The target is a D-stereospecific aminopeptidase from Bacillota.

Target sequence: MKVFISADIEGTAVTATREGCRPGEFEYERSRKEMTAEVVAAAEGARAAGAELVVVKDAHGPGLNILPEELPEYVQLIRSWSGSPEMMVEGLDSSFDAAFFVGYHNAAGEGGNALSHTINGGVVHRITVNGQPASEFLIYSWMAAWYGVPSVLLTGDKTLCEVGAELHPSLVTVPVKDDVGGRSQGLSPVLAHRRIREGAERAVKQDLSAARITLPEHFRVELTYKSHRDAYTKGFYPGAERVDAMTLAYETGDWYEANRFLLFAI

Starting binder sequence: MSEEEEKERKDEFLDLAGRVLVFLRYGGEYASEEAFEEFRESSREHFRKLDGIDDEELEDILDDMEEEDADEIIARLFRLFQR

Predicted structure:
Amino acid sequence: MKVFISADIEGTAVTATREGCRPGEFEYERSRKEMTAEVVAAAEGARAAGAELVVVKDAHGPGLNILPEELPEYVQLIRSWSGSPEMMVEGLDSSFDAAFFVGYHNAAGEGGNALSHTINGGVVHRITVNGQPASEFLIYSWMAAWYGVPSVLLTGDKTLCEVGAELHPSLVTVPVKDDVGGRSQGLSPVLAHRRIREGAERAVKQDLSAARITLPEHFRVELTYKSHRDAYTKGFYPGAERVDAMTLAYETGDWYEANRFLLFAI
Amino acid sequence: MSEEEEKERKDEFLDLAGRVLVFLRYGGEYASEEAFEEFRESSREHFRKLDGIDDEELEDILDDMEEEDADEIIARLFRLFQR
């Protein structure tokens, strides 16, 4: 059994500020330690349920946050980026039995995380897919579905977990953070890790085929930028539609191609 | 060119552009002058294999890679591809 974990930092129990998510800045060392510990808890739960290999993508910023020396011997870590459309799930393919999304947060334009954004918070005001707000969980669980891999665990923001559970009855969710405006309220790390470990074990022990997401046949991705200059520059992507000075759209029947658009557009 | 061939050309171009994007965003800041030149030469060789790429415009873009913002370099590559 092989389990893939996509790991972000803003949806972990202790993150509260943008600076705390940036290497070399105030609080960053605390945040990377918690990110690492939540990933280890998820990996331990998967192992307890029979996973032989766990592959983790460090999916935040430069992809260099997780402390490799803290990882169990059955975990392999993917660091940095190759420039592939998979992005936050880079390294995932059809050989995996299940995907986890750890430390995930609410979408750009949504509340519920002090740092809500989609992929690039400095550039993106909002992304929608087929008229629905797109969180990173939506985008990359759909990339997993493109490979035929079920998405079985989501940990992070309470409201993101609520939306995920409503849309996906088989998704195990572990809310660890419940923010209001700039105030962050997280579980104690001890409790967060225990709940993530227990949730991960339960997620892997279920009927995994029931957790597969059925993709739409067609996708319209709309990306509204914070700056008209970014919309102009990134709008040269082949096939992109310029909706207005601030907004690009891309239409495709292939979610992989939609992710390729996003790779360049964000 | 057939629709299949056109799609393959576009996919290869976008893969090459993705390598440039990642290098400029993450690798190029720390690359030695020699490593940067090796990347530029490799990029030149790969892009030149694509049909319809203007050699002079490609060279201008590659010459500017070290000085210009990554997103602007990518936009120029997209414009080059669409000609």

All structures and binding outcomes here were computed, with no affinity measurements behind them.

The first step made the change L14Q in the binder's first helix, and predicted engagement of the target waned sharply. L14 had rested against Y237 and R260 of the target; with glutamine there, the binder could not be placed with confidence. Leucine suits an aromatic ring and the hydrocarbon stem of an arginine, whereas a buried amide needs hydrogen-bond partners it may not have found. The starting design remained the parent, the best design so far and the basis for the next step.

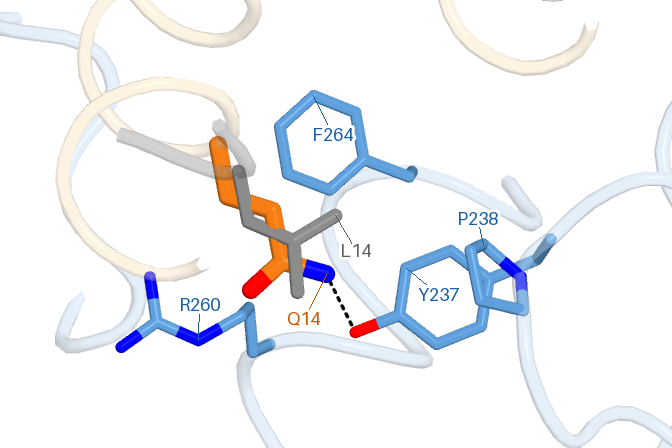
L14Q, with the old side chain in gray, the new one in orange, and target residues Y237, P238, R260 and F264 in blue. Each close-up shows one of several predicted models, with close polar atoms joined by dashes; the description keeps to bonds found in a majority of the models.

With G18A and F78M together, affinity was predicted to increase. In helix 1, G18 had grazed the target's G83 and F264, and alanine also brushed L263. In helix 4, M78 lay against the same target residues as the phenylalanine had: F236, Y237, P238 and F264. Alanine may have steadied the helix, or flexible methionine may have fitted the aromatic patch better, but the step did not separate them. Both entered the parent.

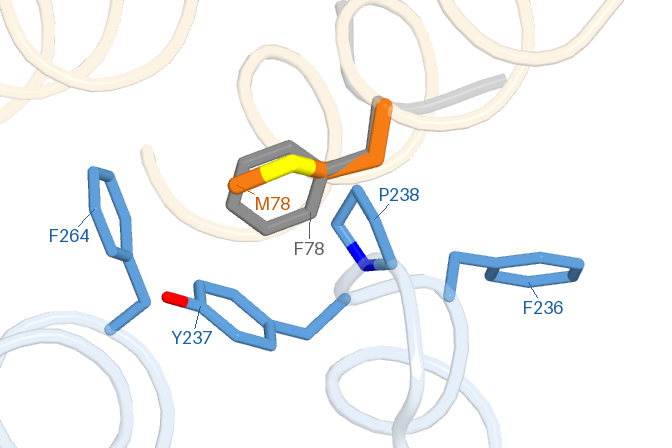
F78M beside target residues F236, Y237, P238 and F264.

The binder was next changed by V22F, with essentially no net effect on computed binding. Valine had touched the target's S82 and G83. The ring kept G83 and exchanged S82 for W81 and L263. Elsewhere, binder A18 settled against target F264, while binder L21 lost target L263. These gains and losses may have cancelled, and the parent kept valine.

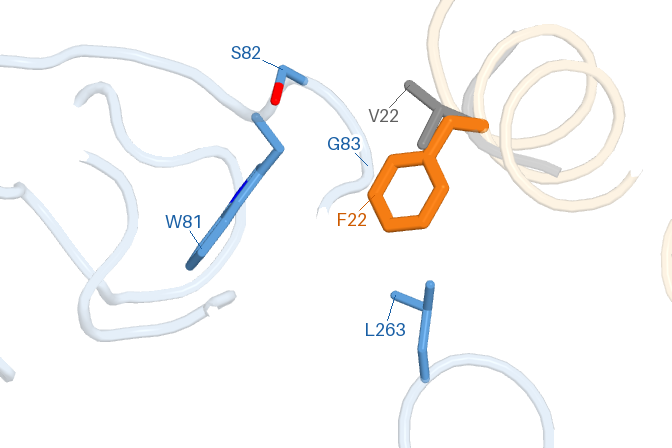
V22F with the target's W81, S82, G83 and L263.

K10V, Y26M and A75W left the design a weaker binder in the prediction. Position 10 only skimmed the target before and after, and M26 met target W81 as tyrosine had. Where A75 had touched only the target's T233, tryptophan also spread over K234, F236, Y237 and F264. Yet binder D15 lost its salt bridge to target R260, and binder L21 lost target L263, although binder R25 did escape the like charge of target K234. The bulky ring may have shifted the binder, but no single change could be blamed. None was kept.

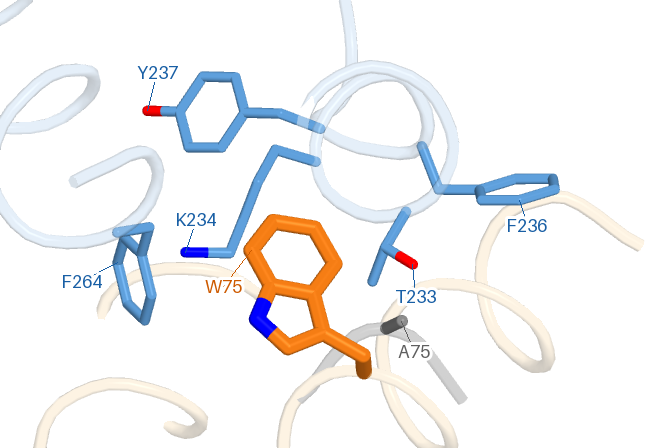
A75W among target residues T233, K234, F236, Y237 and F264.

Modelled engagement by the D15I variant fell steeply. The aspartate had formed a salt bridge with the target's R260, whereas isoleucine found no lasting contact. The hydrogen bond from binder E72 to target T233 also disappeared. Because this change came alone, it suggested that a negative charge facing R260 mattered considerably. The parent kept D15.

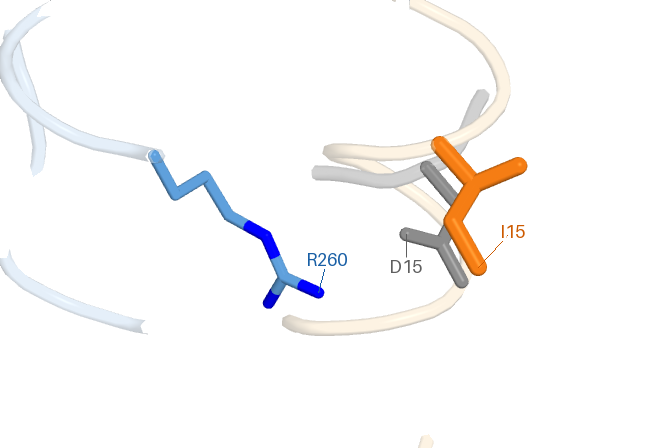
D15I and the target's R260.

With V22Q, affinity was expected to stay about where it was. Glutamine lay against the target's S82 and G83 just as valine had, and binder L21 again lost target L263. This loop-facing position seemed to accept polar as well as hydrophobic side chains. The change was not adopted.

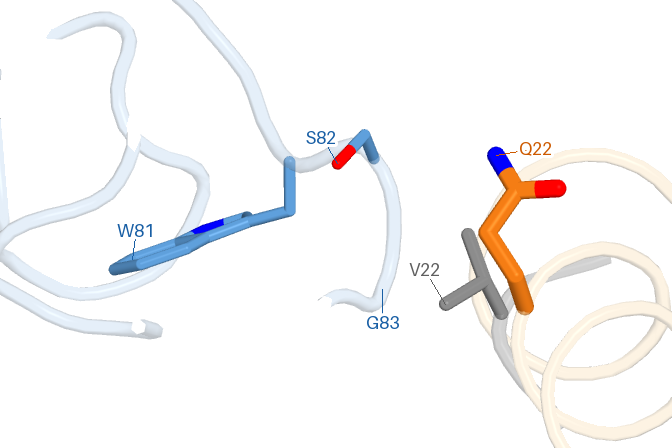
V22Q alongside target residues W81, S82 and G83.

The next step combined A17L, Y26F and R79E, and what followed was a severe impairment of predicted binding. In the parent, these positions had contacted the target's F264, W81 and F236, respectively. The variant gave no reliable bound structure, so its contacts could not explain the result. Crowding by leucine, loss of the tyrosine hydroxyl and the charge reversal were all possible causes. The parent stood.

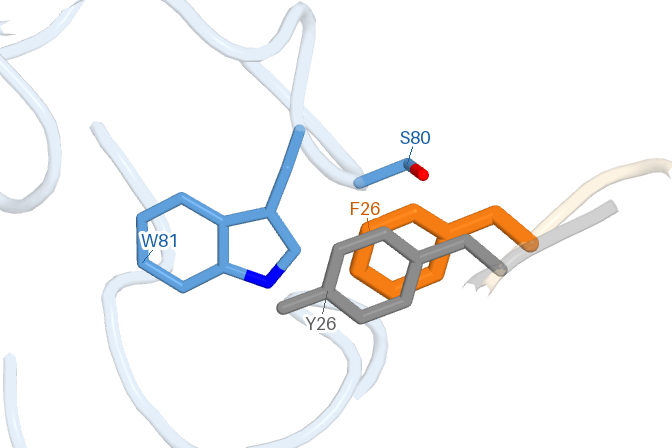
Y26F near the target's S80 and W81.

E72D left the design about as good a binder, by prediction. Glutamate had hydrogen-bonded to the target's T233, which the shorter aspartate hardly reached. That bond therefore appeared dispensable, making the lost salt bridge the likelier explanation for the earlier D15I result. The parent retained E72.

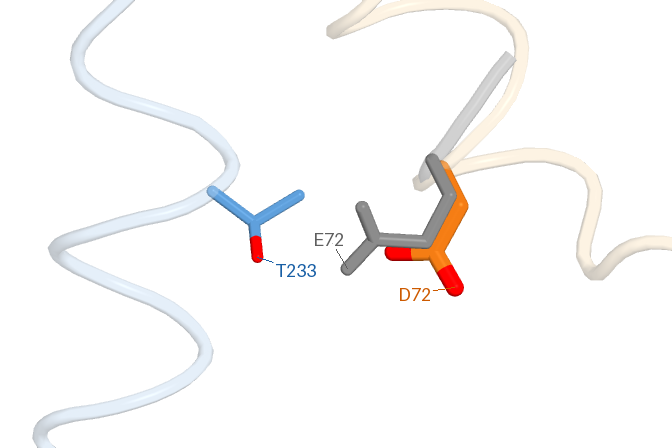
E72D next to target residue T233.

For the variant carrying K10V, L14F and R79Y, computed engagement weakened. V10 gave up the lysine's faint contacts with the target's P238 and Y250, and Y79 stayed on target F236. F14 kept the target's Y237 and R260 and added P238 and F264. However, binder D15 lost its salt bridge to R260, and binder V22 and F81 came away from target G83 and P238, respectively. As in the step containing A75W, a larger ring may have gained contacts at its neighbors' expense. All three changes were dropped.

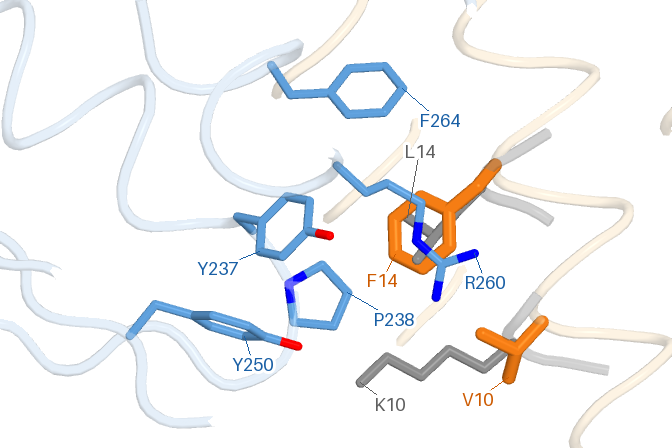
L14F and K10V with target residues Y237, P238, Y250, R260 and F264.

With L21I and V22I, affinity was predicted to decrease greatly. L21 had contacted the target's L263 and F264, but I21 held only F264. I22 added target W81 to the valine's S82 and G83. These contacts did not explain so large a drop, since L263 had been lost harmlessly before. Isoleucine branches close to the backbone and may have fitted poorly in this stretch of helix. Neither change was carried forward.

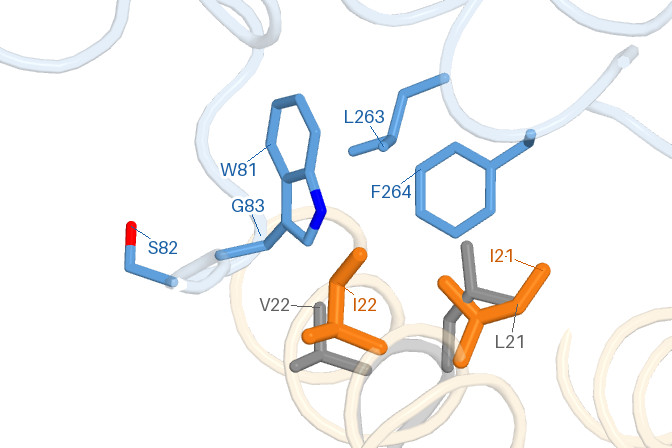
V22I and L21I with the target's W81, S82, G83, L263 and F264.

The binder was then changed by G27H, and modelled binding was enhanced. Glycine had made no sustained contact, whereas histidine lightly touched S80 and W81 in a target loop. Such light contact hardly explained the gain by itself, and replacing a flexible glycine may also have stabilized helix 1. H27 joined the parent.

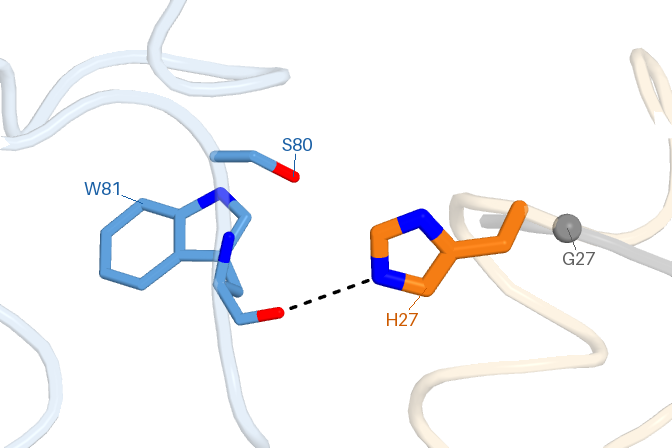
G27H beside target residues S80 and W81.

V22T, Y26W and H46N made the design a stronger predicted binder. Threonine lay against the target's W81, S82 and G83, as valine had in this parent. Y26 had covered the target's P62 and W81, and tryptophan extended that coverage to G61. Position 46, in helix 2, had no steady contact either way, and binder L21 lost target L263. The broader ring plausibly fitted the loops better, though its contribution was not isolated. All three changes passed into the parent.

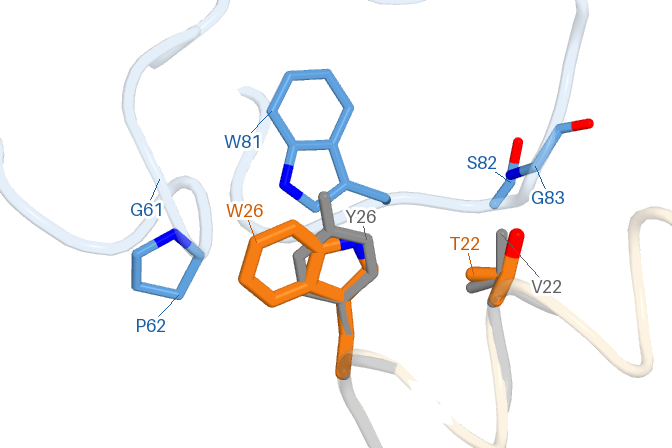
V22T and Y26W with the target's G61, P62, W81, S82 and G83.

Predicted engagement by the variant with A18I, R25F and Q82Y waned drastically. In the parent, A18 had sat against target F264, R25 had been near the like-charged target K234, and Q82 had touched target P238 while hydrogen-bonding to the backbone of F236. No trustworthy bound arrangement emerged for the variant. Isoleucine may have been too large, or the glutamine's bond may have been missed, outweighing any relief of charge repulsion. The parent was unchanged.

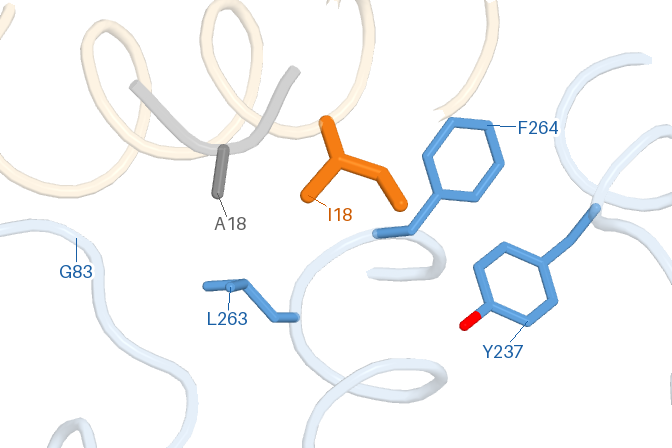
A18I among target residues G83, Y237, L263 and F264.

With A18G, T22V and W26Y, each a return to the starting residue, affinity was expected to decrease. Alanine's packing against target F264 gave way to glancing contacts, tyrosine no longer reached target G61, and valine kept the threonine's partners. Binder K7 gained a salt bridge to target E257 and binder L21 regained target L263, while binder D71 came near the like-charged target D230. The result supported A18, T22 and W26 as a group, and the parent kept them.

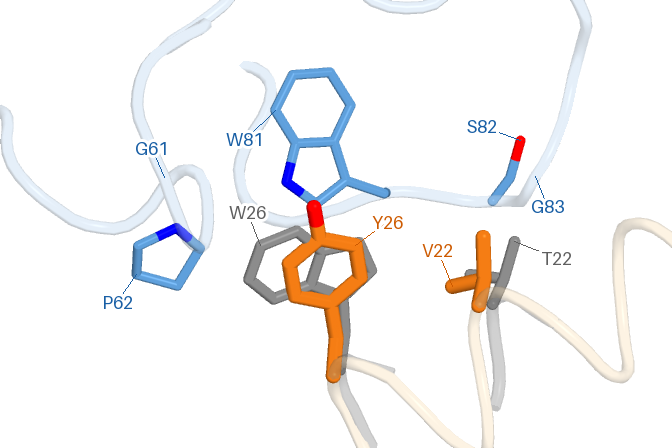
T22V and W26Y with target residues G61, P62, W81, S82 and G83.

The best design overall carried G18A, V22T, Y26W, G27H, H46N and F78M, and was predicted to bind far better than the start.

Final binder sequence: MSEEEEKERKDEFLDLAARVLTFLRWHGEYASEEAFEEFRESSRENFRKLDGIDDEELEDILDDMEEEDADEIIARLMRLFQR

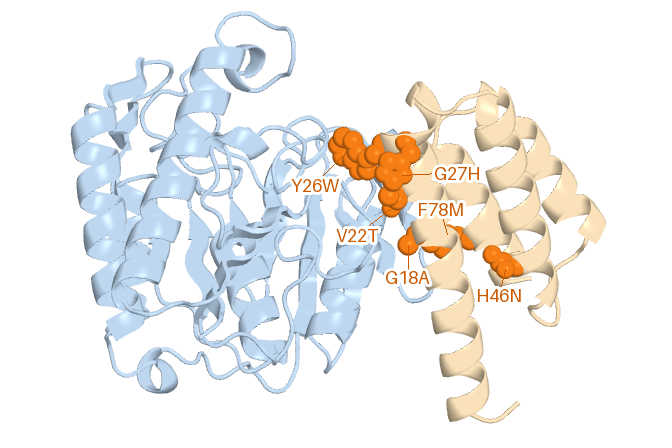
The final complex, with the target in pale blue, the binder in pale orange, and side chains that differ from the start as orange spheres.

The predictions favored a binder whose helices 1 and 4 covered the target's hydrophobic patch of F236, Y237, P238 and F264. On the binder, that meant leucines at 14 and 21, small alanines at 17 and 18, and hydrophobic I74, M78 and F81. Around this core, binder D11 and D15 paired with target R260, binder D71 paired with target K234, and binder Q82 bonded to the backbone of target F236. Single changes gave the clearest support to a hydrophobic residue at 14 and an acidic one at 15.

Against the target loops around P62 and W81, the predictions favored histidine at binder position 27, which bonded to the W81 backbone in the final model, and tryptophan at 26 together with threonine at 22. Position 22 also tolerated phenylalanine or glutamine, and 72 tolerated aspartate. The predictions disfavored glutamine at 14, paired isoleucines at 21 and 22, and combinations that put bulkier residues at 14, 17, 18 or 75. Added packing never made up for losing the salt bridge between binder D15 and target R260.